Substitutions in a minibinder against lipoprotein YbaY

The target was the lipoprotein YbaY from Hyphomicrobiales, or possibly one domain of it. Its binding site combined a surface of β-strands with neighboring loops and the C-terminal tail of the modelled chain.

Target sequence: MKATRRTLLGLMGLGLLAVSACVSEDEGGDSFTLTGVITNVVNGPVPAGTVTIRLEEQGVMDVAAKLIAETSVSSDGKANRVPFVLQVPKPELDKAVDAGFTIRVERDGRLIATNTTKQRYSGGSNIALRIEPILY

Starting minibinder, 69 residues: DYYYYLGNPLLYKFYKKLKKKFKENGIKISEKTIAREVKRIGKLNAKTLSEEEVIYFLFSQLRKYLRAQ

All structures and outcomes below came from predictions of the interface, and none was checked by experiment. In the starting model, binder helix 2 met the target loops around V60 and K118, while helix 3 lay against the strands and the tail from E132 to Y136. Each round compared a variant with the current lead, initially the starting design.

In round 1, T48A in helix 2 ranked worse. The threonine had rested against target T102, and alanine was probably too short to fill that space. The variant could not be placed on the target with confidence, so its own contacts were unknown.

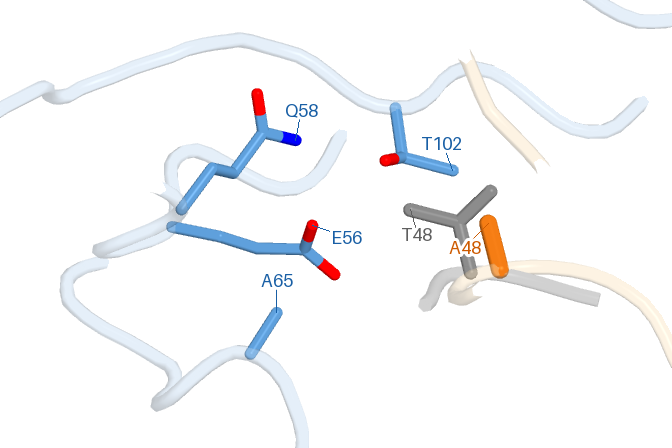
T48A near target E56, Q58, A65 and T102, with the old side chain in gray, the new one in orange and target residues in blue. Each close-up shows one of several predicted models, with close polar atoms joined by dashes; the text goes by what most predictions agree on, which may be fewer bonds.

Round 2 tested K47E, and computed binding went down sharply. The lysine in helix 2 had hydrogen-bonded to the backbone of target V60 and V63, while its own main chain bonded to that of target A65. No reliable pose emerged, but a glutamate side chain cannot donate hydrogen bonds to carbonyl oxygens and presumably lost hold of this loop.

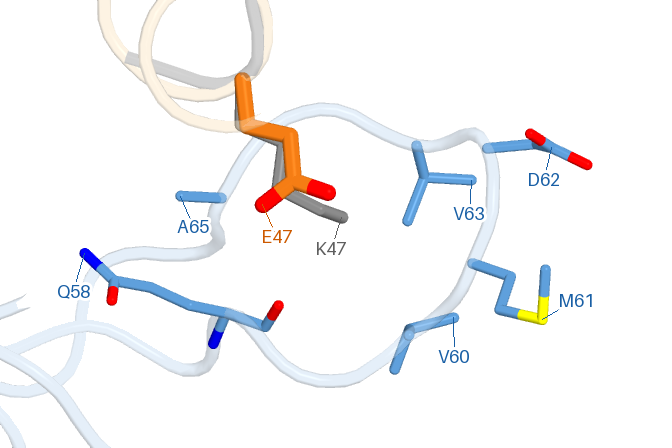
K47E overlaid on the lead's pose, beside target V60, D62, V63 and A65.

R63F, in round 3, was predicted to bind much worse. From helix 3, the arginine had both leaned on target L135 and hydrogen-bonded to its backbone. A phenyl ring offers no equivalent donor, a plausible cause of the loss, although the new arrangement was uncertain.

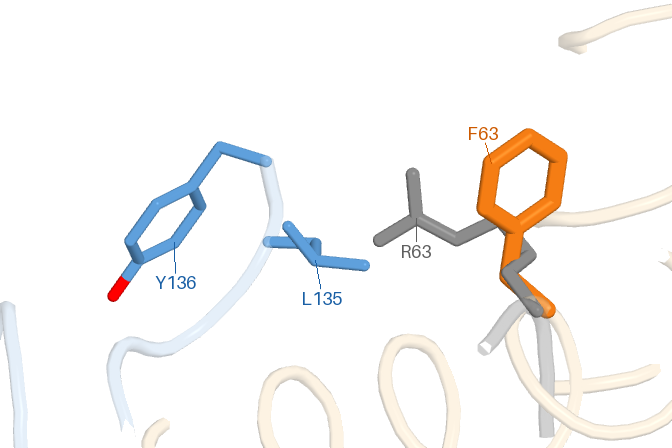
R63F beside target L135 and Y136.

The round 4 change, E53M, had a strongly negative predicted effect. This helix 3 glutamate had formed a salt bridge with target R104 and touched L111, while lying near the like-charged target E106. The variant's placement was unresolved, but losing the salt bridge apparently outweighed any relief from repulsion.

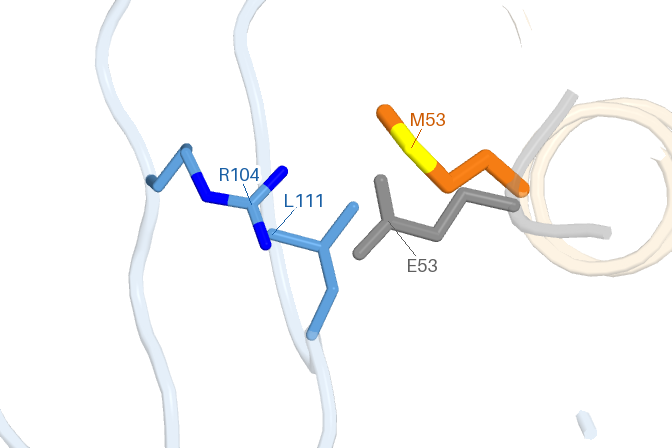
E53M overlaid on the lead's pose, with target R104 and L111.

In round 5, T48Y ranked far worse. A large aromatic ring may not have fitted where the compact threonine had met target T102, though the model was too uncertain to establish a clash.

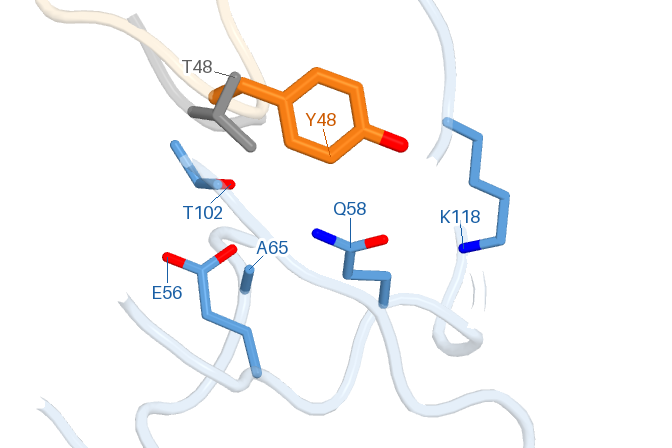
T48Y among target E56, Q58, A65, T102 and K118.

Round 6 introduced I41S, which was predicted to destabilize the complex severely. The isoleucine had only grazed target T116, and the variant had no dependable pose, so the contacts did not explain the size of the loss. Serine may have weakened the packing of helix 2 within the binder.

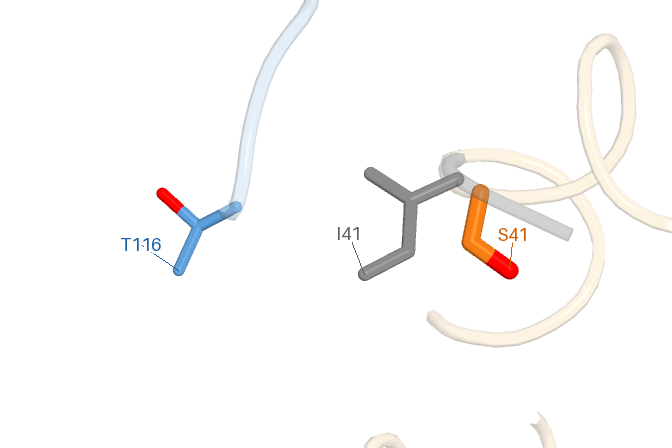
I41S overlaid on the lead's pose, near target T116.

With S60K in round 7, computed binding fell steeply. The serine in helix 3 had nestled against target I134 and L135 and hydrogen-bonded to the L135 backbone. Lysine was probably too long for such a close approach, and no clear binding mode was found.

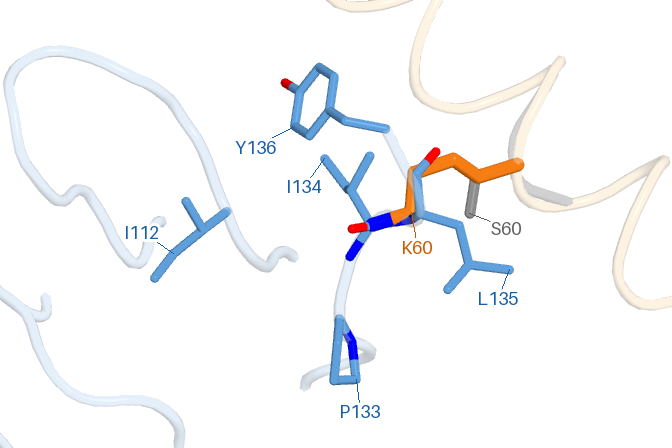
S60K overlaid on the lead's pose, with target I112 and P133 to Y136.

K64I, in round 8, was predicted to bind far worse. The helix 3 lysine had made a salt bridge with target E132, hydrogen-bonded to the P133 backbone and lain against L135. The resulting geometry was uncertain, but isoleucine could at most have replaced the nonpolar contact.

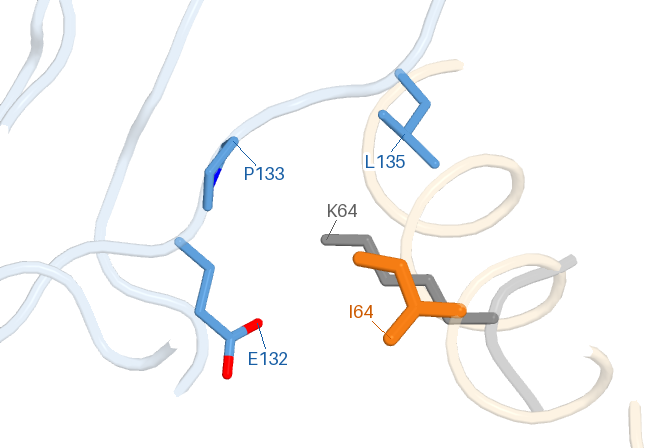
K64I beside target E132, P133 and L135.

Round 9 tested T48K, and the predicted effect was strongly negative. As with alanine and tyrosine, no trustworthy model showed what replaced the contact with target T102. Together the three suggested a space suited to threonine, where extra length or bulk cost more than truncation.

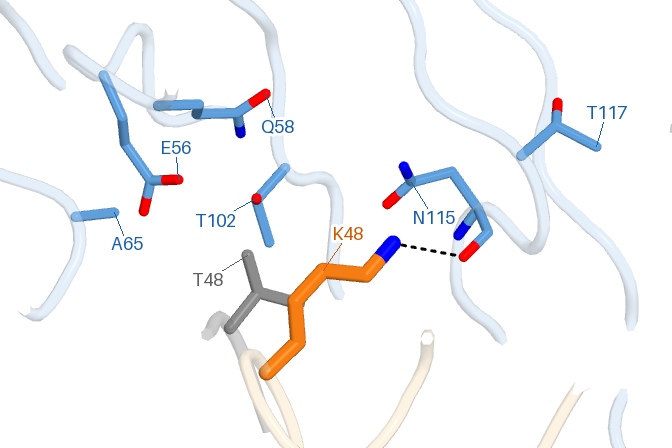
T48K among target E56, Q58, T102, N115 and T117.

In round 10, R63W ranked far below the current lead. Tryptophan has a hydrogen-bond donor, but its rigid ring may have been unable to reach the target L135 backbone as the flexible arginine had. Its actual contacts remained undetermined.

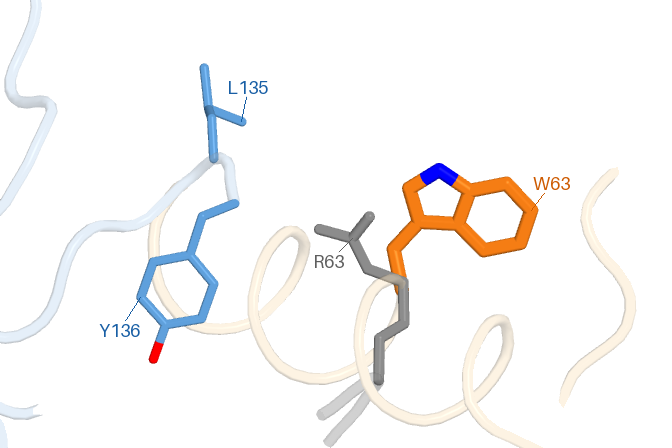
R63W beside target L135 and Y136.

R63Y followed in round 11 and was predicted to destabilize the complex greatly. It too lacked a well-defined pose. The tyrosine hydroxyl apparently could not restore the bond to target L135, strengthening the inference that aromatic rings suited this position poorly.

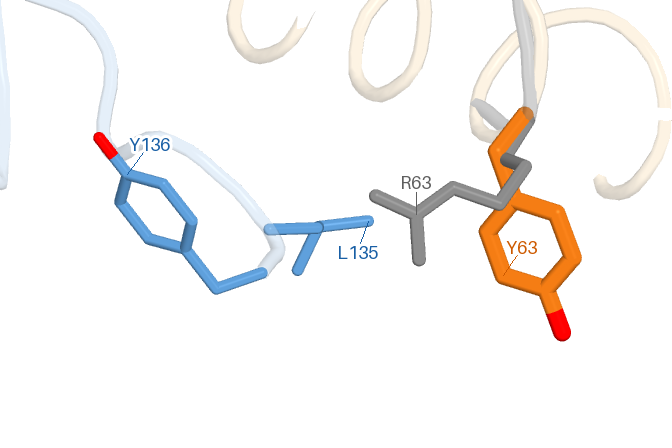
R63Y overlaid on the lead's pose, with target L135 and Y136.

With R63E in round 12, computed binding went down. Glutamate could not donate arginine's hydrogen bond to the target L135 backbone. The loss was smaller than with the aromatics, perhaps because a flexible chain was easier to accommodate, but there was no firm structure to support this.

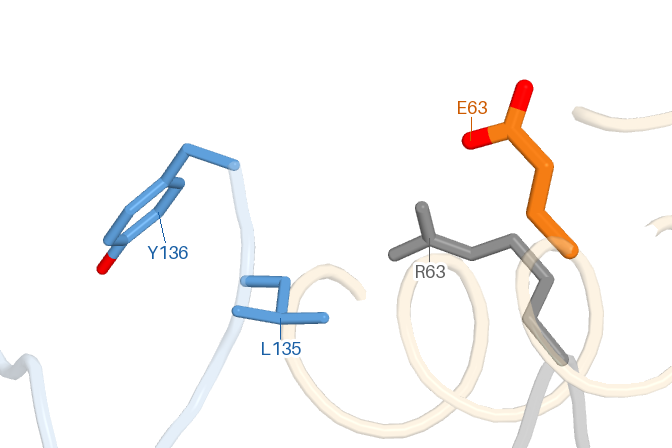
R63E beside target L135 and Y136.

Round 13 introduced S60R, which ranked much worse. The variant could not be positioned reliably. Like lysine, arginine put a long, charged chain where serine had fitted against target I134 and L135, again suggesting too little room.

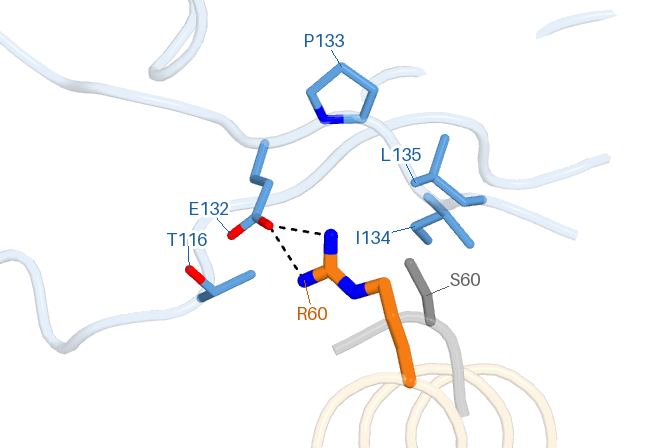
S60R near target T116 and E132 to L135.

F57Y, in round 14, was predicted to bind worse. The phenylalanine in helix 3 had contacted target T114, T116 and I134. An added hydroxyl may have crowded this patch or been buried without a partner, and the doubtful pose could not distinguish the two. No change so far had been kept, so the starting design remained the current lead.

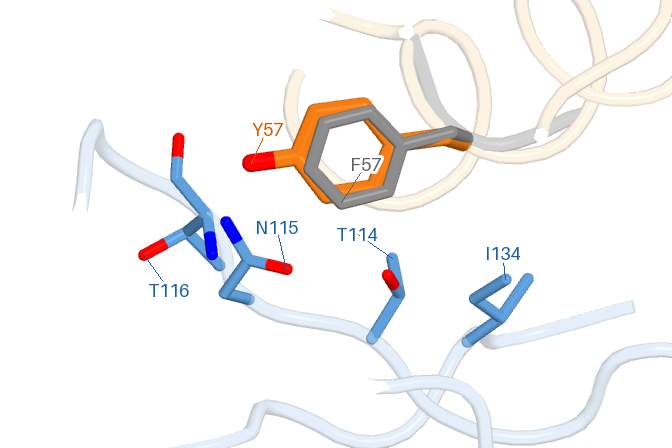
F57Y overlaid on the lead's pose, with target T114, N115, T116 and I134.

In round 15, Y56W ranked far better and was carried forward. Both the old and new rings in helix 3 lay against target Y136, but the larger indole probably offered it a broader surface. Binder R63 also gained a hydrogen bond to the backbone of target Y136, suggesting that the end of the tail was seated more closely.

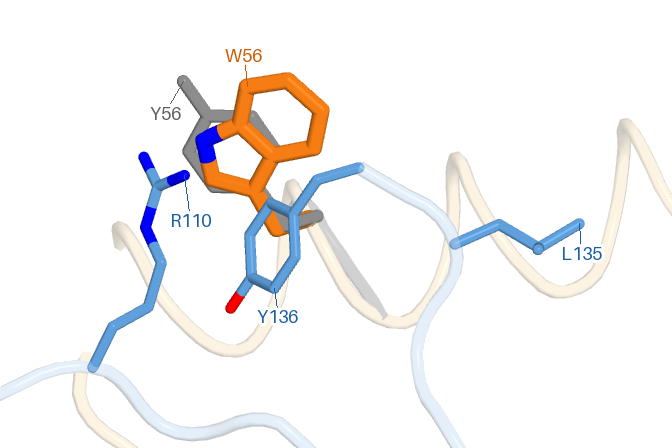
Y56W near target R110, L135 and Y136.

Round 16 added L44Y to the current lead, and computed binding went up. The leucine in helix 2 had touched target T117 and K118. Tyrosine retained those contacts and formed hydrogen bonds with target N115 and the F101 backbone, while binder N45 gained one to the backbone of target T116. A ring tipped with a hydroxyl seemed to suit this polar surface, supplying both packing and bonds that leucine could not make. The change was kept.

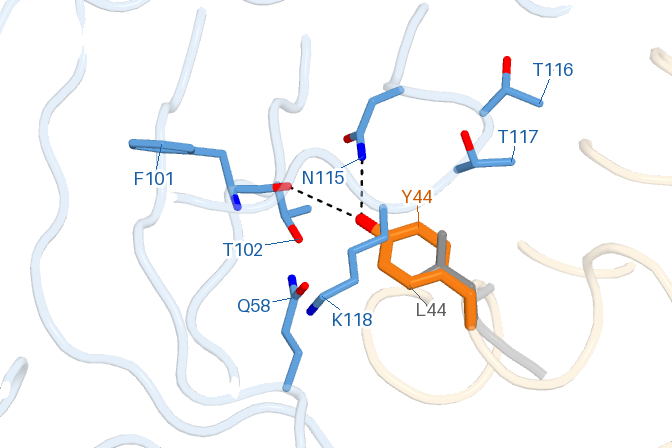
L44Y among target F101, T102 and N115 to K118.

F57V, made in round 17 alongside Y56W and L44Y, had a positive predicted effect and was retained. Valine gave up the contact with target T114 but preserved those with T116 and I134, and binder Q61 now reached target T116 as well. Taken with F57Y, this suggested a tight patch where a smaller nonpolar side chain let helix 3 settle more comfortably.

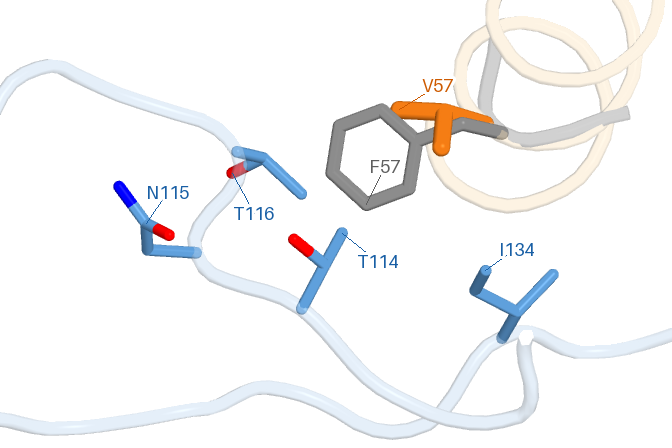
F57V beside target T114, N115, T116 and I134.

The best design overall combined L44Y, Y56W and F57V. It ranked far better than the start, and its interface was predicted with confidence. In this model binder Y44 also hydrogen-bonded to target T102, and binder R67 rested on target L135.

Final sequence: DYYYYLGNPLLYKFYKKLKKKFKENGIKISEKTIAREVKRIGKYNAKTLSEEEVIWVLFSQLRKYLRAQ

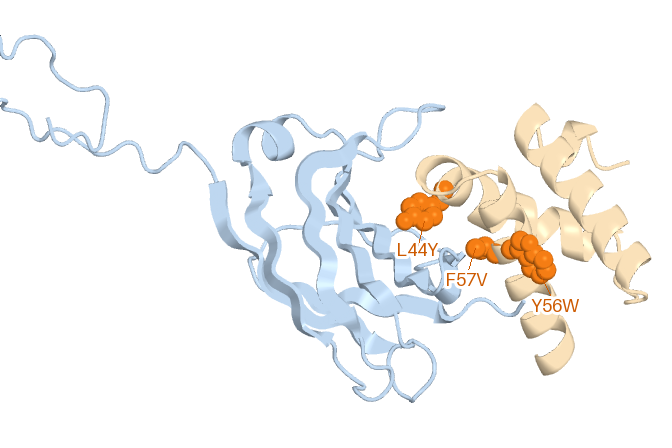
The final complex, with the target in pale blue, the binder in pale orange and side chains differing from the start as orange spheres.

The predictions favored a binder that paired hydrogen bonds to the target's exposed backbone with closely fitted side chains. On helix 2, this meant tyrosine at 44 reaching target F101 and N115, lysine at 47 for the target V60 loop, and a compact threonine at 48, with isoleucine retained at 41. On helix 3, it meant E53 and K64 opposite target R104 and E132, respectively, and a small hydrophobic residue at 57. Along the target's tail, the preferred binder residues were a broad aromatic at 56, a small hydrogen-bonding serine at 60 and arginine at 63. The predictions disfavored long or bulky residues at 48 and 60, alanine at 48, serine at 41, tyrosine at 57, aromatics at 63, charge reversal at 47 or 63, and nonpolar replacements for either salt bridge.